# Tuning a minibinder against UreE

The starting design was a 70-residue minibinder that laid two helices across strands and loops of UreE, a urease accessory protein from Magnetococcales. Every structure and outcome here was predicted by computer, and none was checked by experiment.

Target sequence: MILLTSFADADAPQAVLTLSLTWQERAYSRLQSRLSSGDAVILMLPHGTHLQDGDRLWSDDGRVVQVEAALESLLRVEADDPRLLLRAAYHVGNRHAPLQVGEGFLLLPEDELLAALLRQLGCRVTAVRAPFEAERGAYAGGHHHHDEDEEEGKGHTPHIHAFG

Starting binder: QEEEEEEEEEYDRLMELARKYMKRKRRMEASGGGGSEEEERELEKLLKKILKEFLRVMKEEGFEEYQEQQ

In silico complex, binder last:
């Protein structure tokens, strides 16, 4: 059993182990899984931590573990008309489904209803196995206390409350 | 809301225990691997405690149910 509790810095040794995680698993701050070696691993990171493909973590035994995006069952959406992809993205977002925006394509988790909708819209929809990284919104810190909204709480100016 | 706060407190305590373990392990390794067998056994016991508590916390949060639903 191996503990992963912190990110490795840039000067850390090259990773000799990998941890393959789906997009949803990479959003978990605490997770039980297995390394490429077959060793059982426990991920214990601060709440709201989001892992990305290529992130490197320290193990308690001093080795470096690299996170990689696992292959997932997805729908790949393509269209000859760029406007169809924009409309597809709108419909997927309107249904609160996660979406990855690529160059000339979209990816989303398998969903037969969305697939039918997007095909009816005129898109080409195919099932693929690929890594997935959903588009994050402006507030997607992955952490509920990140919603402190301090992004705008900077310069208090009298004119803000004088505009009226 | 109170349930989420209790789960966070349990996890925070577990993180503190894990931090103590990591610090003690680094200290033992910095001594050139000169830690006594007694220190090694104590670190092993601490790790087992962390693992047991982690599994308990994960079970209470329904982590296994999330995996079945996916």
């Amino acid at each position: 059993m191996i503990l992963l509790t912190s990110f490795a810095d840039a000067d850390a040794p090259q990773a000799v182990l990998t941890l393959s995680l789906t997009w949803q698993e990479r959003a978990y701050s605490r997770l039980q899984s297995r390394l490429s070696s077959g060793d059982a691993v426990i991920l214990m990171l601060p709440h709201g931590t989001h892992l990305q493909d290529g992130d490197r973590l320290w193990s308690d035994d001093g080795r470096v573990v690299q996170v990689e995006a696992a292959l997932e069952s997805l729908l790949r959406v393509e269209a000859d008309d760029p406007r169809l992809l924009l409309r597809a993205a709108y419909h997927v977002g309107n249904r609160h489904a996660p979406l990855q925006v690529g160059e000339g394509f979209l990816l989303l988790p398998e969903d037969e209803l969305l697939a039918a909708l997007l095909r009816q819209l005129g898109c080409r929809v195919t099932a693929v196995r690929a890594p997935f990284e959903a588009e994050r919104g402006a507030y997607a810190g992955g952490h509920h206390h990140h919603d402190e909204d301090e992004e705008e709480g900077k310069g208090h100016t009298p004119h803000i409350h004088a505009f009226g | 809301q109170e349930e989420e706060e209790e789960e966070e407190e349990e996890y925070d305590r577990l993180m503190e225990l894990a931090r103590k373990y990591m610090k003690r392990k680094r200290r033992m390794e910095a001594s050139g691997g000169g830690g006594s067998e007694e220190e090694e056994r104590e670190l092993e016991k601490l790790l087992k405690k962390i693992l047991k508590e982690f599994l308990r916390v994960m079970k209470e949060e329904g982590f296994e149910e999330y995996q079945e639903q996916q």

On the binder's first helix, L14, M15 and A18 gathered around target M44. Binder Y11 hydrogen-bonded to the target backbone, while Y21, M22 and K25 met target D60. The second helix set F54 against target R30, L31, I42 and M44. Each step made substitutions in the baseline, meaning the best binder so far.

Step 1. I50T, in the second helix, was predicted to diminish binding. The isoleucine had rested on target L3, and the threonine variant could not be placed with confidence. A smaller, more polar side chain may have covered that hydrophobic spot less well. I50 stayed.

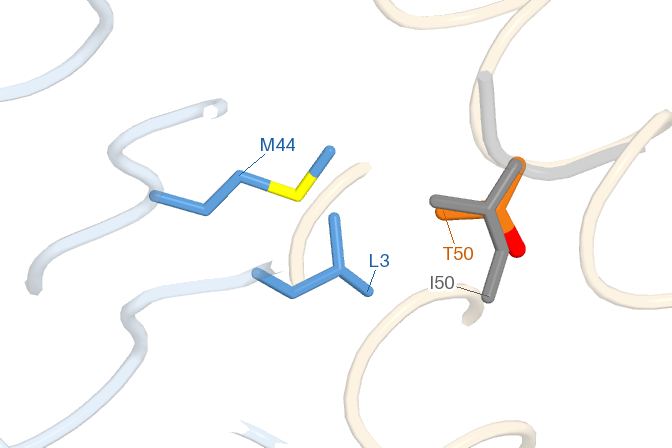
I50T beside target L3 and M44, with the old side chain gray, the new one orange and target residues blue. These views use one predicted model apiece and draw its polar contacts as dashes; the discussion ignores those that don't recur across predictions.

Step 2. Y11F+M22A, both in the first helix, scored below the baseline. Y11 had hydrogen-bonded to the backbone of target S29 and L45, and M22 had touched target D60. No reliable pose emerged. Losing the tyrosine hydroxyl was a plausible cause, but this step could not separate the two substitutions.

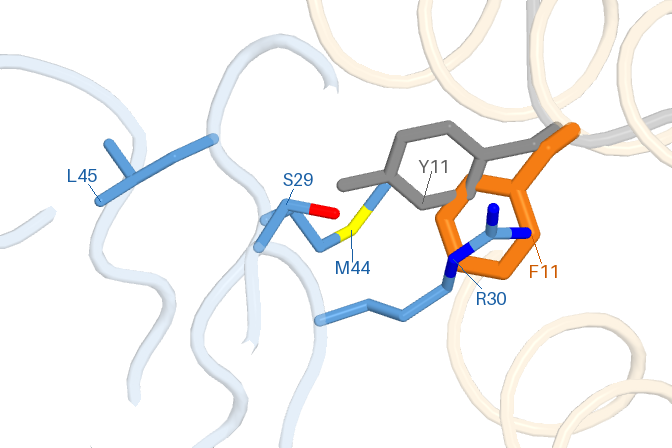
Y11F laid onto the earlier pose, with target S29, R30, M44 and L45.

Step 3. With M15L, predicted binding improved. Methionine had lain against target M44 and L45; leucine met M44 and P46, and binder Y11 also gained contact with M44. The less flexible side chain may have seated the first helix better on this nonpolar patch. This became the baseline.

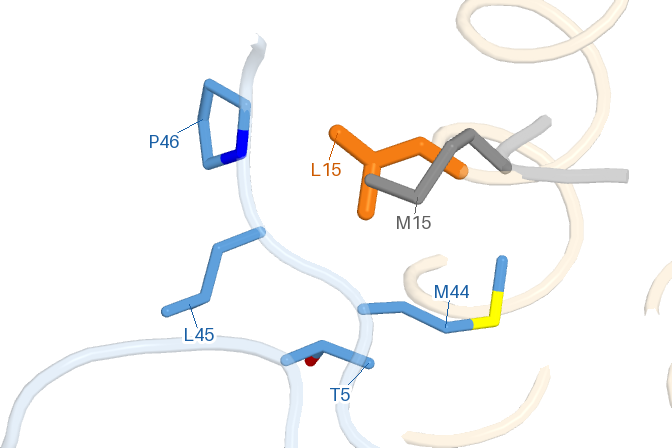
M15L among target T5, M44, L45 and P46.

Step 4. A18M+F54I ranked far worse. Both original residues had touched target M44, one from each helix, and F54 had also covered target R30, L31 and I42. The variant's placement was uncertain. Crowding at position 18, loss of the aromatic ring, or both could have been responsible.

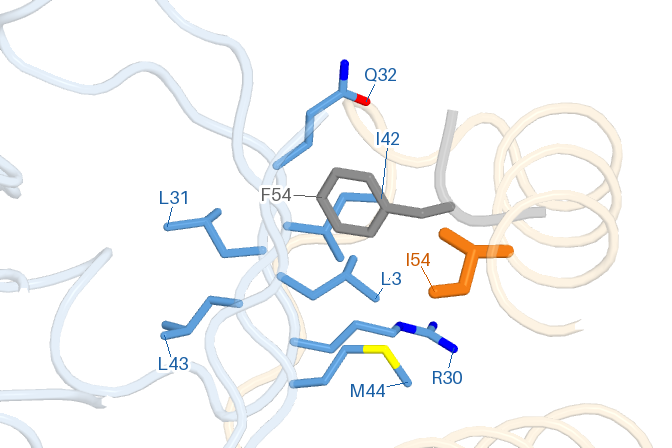
F54I with target L3, R30, L31, Q32, I42, L43 and M44.

Step 5. Y11F alone was predicted to diminish binding sharply. Tyrosine had nestled among target R30, M44, L45 and H47, hydrogen-bonding to the L45 backbone, and the variant found no dependable pose. Since phenylalanine lacks only the hydroxyl, that bond probably helped anchor the helix.

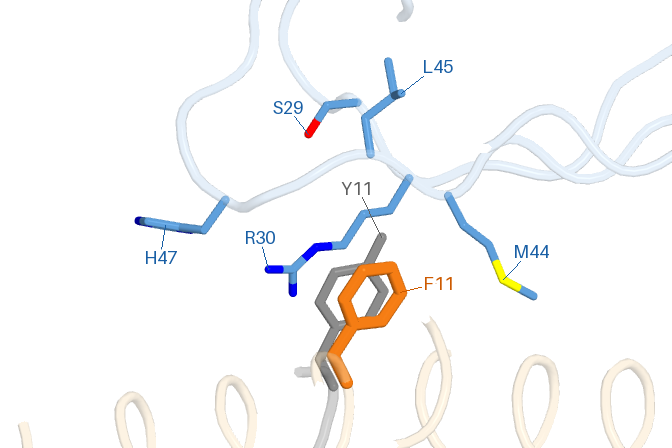
Y11F near target S29, R30, M44, L45 and H47.

Step 6. L15M+Q69L was expected to hurt. The restored methionine touched target L45 as well as M44 and P46, and the pose shifted. Position 69, near the binder's end, made no lasting contact before or after. The result fitted the earlier preference for leucine over methionine, although Q69L could have contributed.

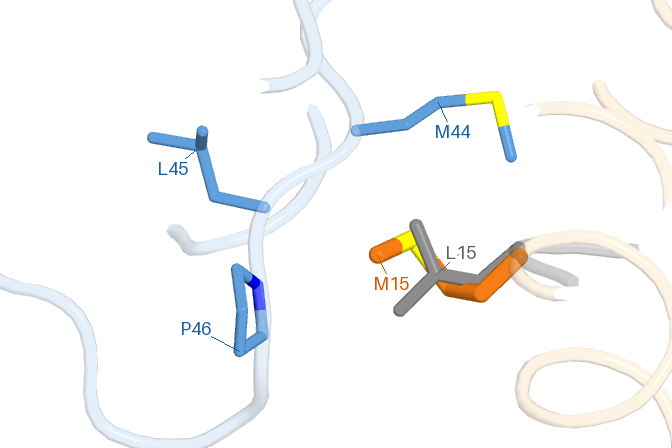
L15M with target M44, L45 and P46, the old binder laid onto the new pose.

Step 7. F54E scored far below the baseline. The ring had covered target R30, L31, I42 and M44, and with glutamate the binder could not be placed reliably. Burying a charge on this largely hydrophobic surface was probably costly, even with an arginine nearby.

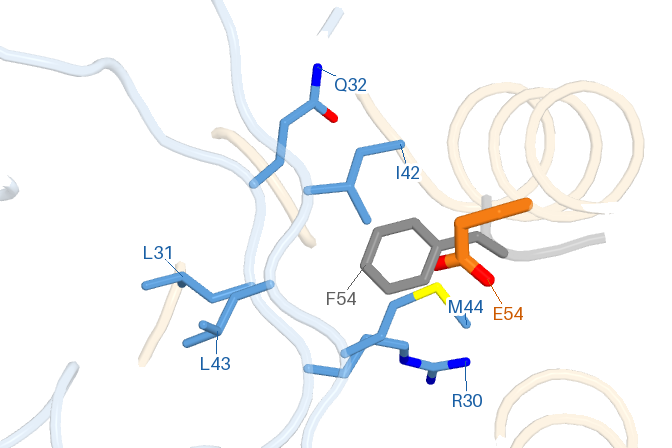
F54E facing target R30, L31, Q32, I42, L43 and M44.

Step 8. E29V+F63E was predicted to boost binding, and both substitutions were carried forward. In the first helix, E29 had lacked a stable partner, and valine only grazed target D61. In the second, position 63 had no persistent contact in either the baseline or the variant. The contacts did not explain the gain.

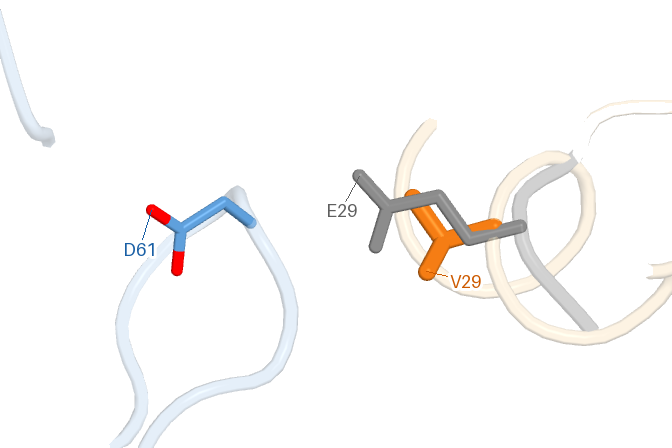
E29V near target D61, the old binder laid onto the new pose.

Step 9. Predicted binding was reduced by E8D+I50L. Binder E8 had formed a salt bridge with target R30, whereas the shorter aspartate lay against target H47. Leucine met target M44 more fully than isoleucine had, but binder Y11 and A18 lost that residue, and binder R19 lost its hydrogen bond to the target T5 backbone. Either substitution might have unsettled the first helix.

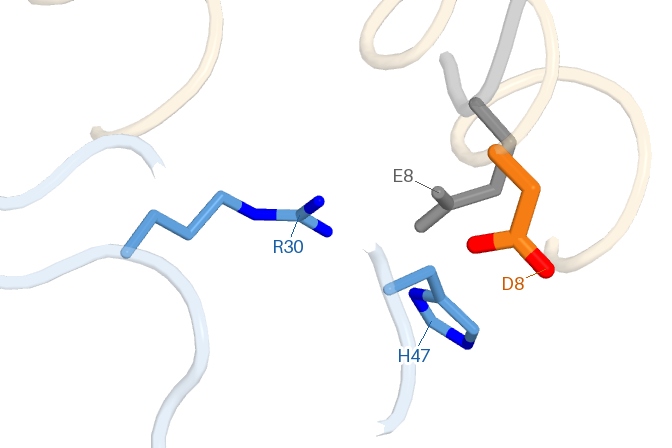
E8D with target R30 and H47.

Step 10. M22A ranked better and joined the baseline. Methionine had spread over target L3, T5, W58, S59 and D60; alanine kept only D60. However, binder K25 gained a salt bridge with D60 and binder R26 reached target G62, although E8 lost its bridge to target R30. Trimming the side chain perhaps let its neighbours settle closer. In hindsight, Y11F looked the likelier problem in step 2.

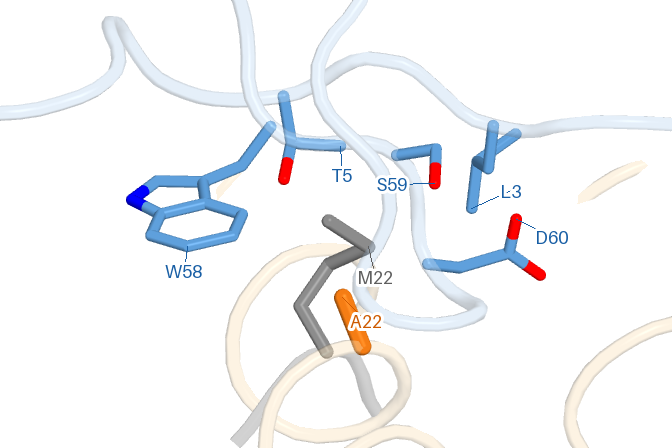
M22A beside target L3, T5, W58, S59 and D60.

Step 11. A18F was expected to hurt badly. Alanine had touched only target M44, while phenylalanine also reached L3, T5 and I42. Binder Y11 gained a hydrogen bond to target S29, but Y21 lost its bond to target D60, and binder E61 stopped resting on target R30. Despite its added contacts, the ring may have wedged the surfaces out of register.

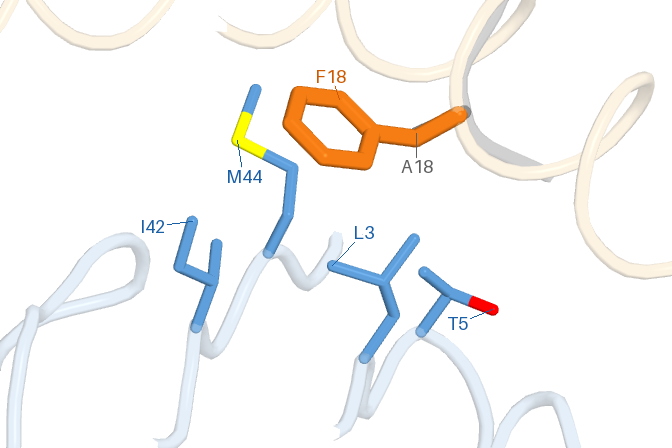
A18F among target L3, T5, I42 and M44.

Step 12. K25L left predicted binding essentially unchanged. Leucine gave up the salt bridge to target D60 but leaned on both D60 and D61. Elsewhere, binder L15 and R26 gained contacts, while R19 lost one and Y21 lost a hydrogen bond. These trades apparently balanced, and K25 stayed.

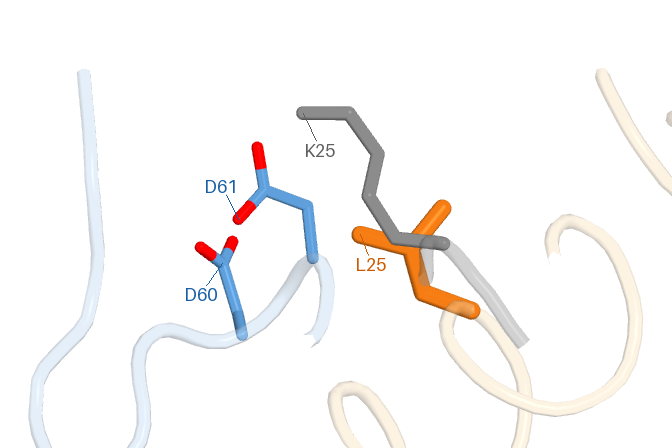
K25L next to target D60 and D61.

Step 13. E8K scored about level with the baseline and was not kept. Glutamate had only brushed target H47 in this baseline, and lysine found no regular partner. Reversing the charge probably mattered little because the position was so loosely engaged.

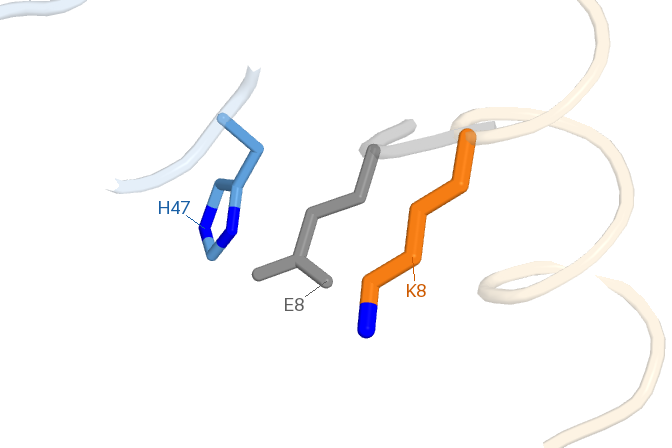
E8K near target H47.

Step 14. L15W was predicted to boost binding and became the baseline. Leucine had sat on target M44, L45 and P46. Tryptophan kept the latter two and hydrogen-bonded to the target T5 backbone, which binder R19 released. Binder D12 gained a bond to the target H47 backbone, and E8 regained its bridge to target R30. A broad ring with an NH donor, which neither leucine nor methionine offers, may have suited this partly polar site.

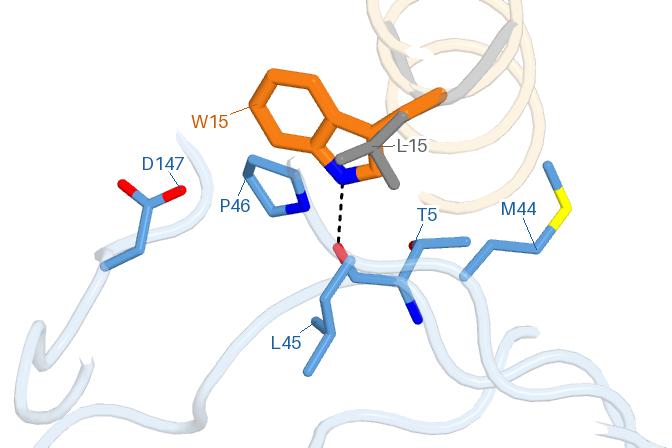
L15W with target T5, M44, L45, P46 and D147, the old binder laid onto the new pose.

Step 15. E53K was expected neither to help nor to hurt. Neither side chain engaged the target consistently from this second-helix position, which probably explained the indifference to charge. The baseline kept E53.

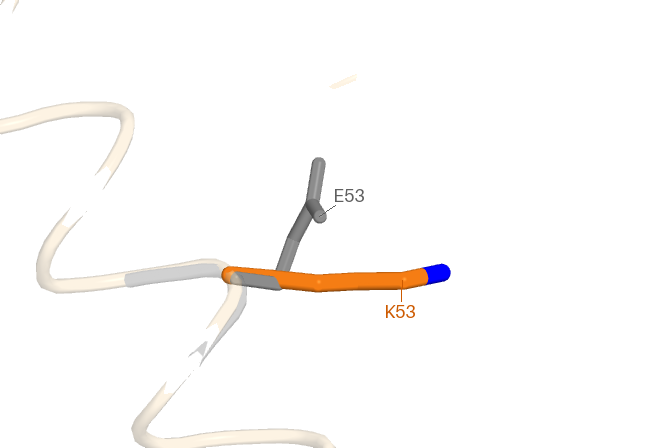
E53K, the old binder laid onto the new pose, with no target residue close enough to draw.

Step 16. Y11F+L47H greatly reduced predicted binding. Phenylalanine retained target R30 and M44 but lost L45, including the backbone bond, and P46. On the second helix, leucine had touched target M1; histidine added a bond to its backbone and contact with target L3. The pose shifted, and binder D12 lost its hold on target H47. Step 5 pointed to the missing hydroxyl, though L47H was never tested alone.

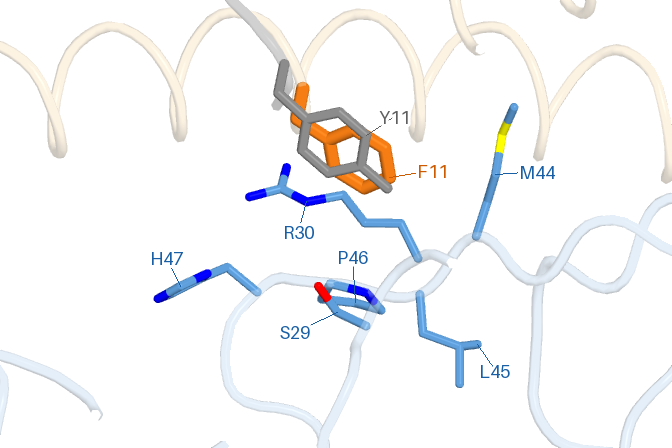
Y11F with target S29, R30, M44, L45, P46 and H47.

The best design came from step 14. It carried M15W+M22A+E29V+F63E relative to the start, ranked far better, and had a confidently predicted interface.

Final binder: QEEEEEEEEEYDRLWELARKYAKRKRRMVASGGGGSEEEERELEKLLKKILKEFLRVMKEEGEEEYQEQQ

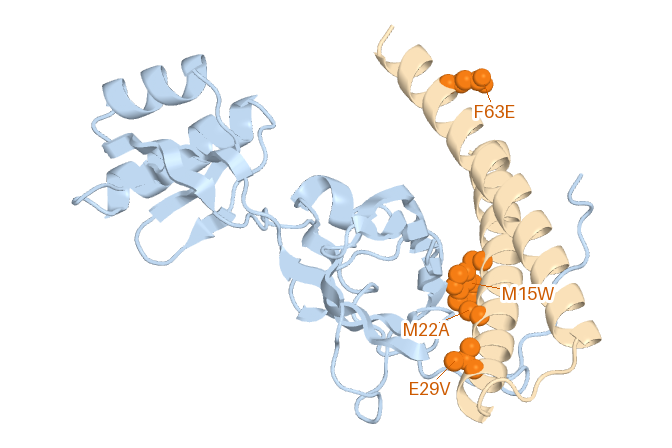
The final complex, with the target pale blue, the binder pale orange and side chains that differ from the start as orange spheres.

So what did this target want? The predictions favored hydrophobic cover around target M44, supplied by binder Y11, L14, A18 and F54, bordered by hydrogen bonds to the target backbone. On the binder, that meant tyrosine at 11, tryptophan at 15, small residues at 18 and 22, and probably an aromatic ring at 54. Around that centre, binder D12 met target H47, binder E8 and E61 paired with target R30, and binder K25 paired with target D60, although positions 8 and 25 tolerated a change of charge when tested. The clearest things to avoid, by these predictions, were removing the hydroxyl at 11, adding bulk at 18 and putting a negative charge at 54.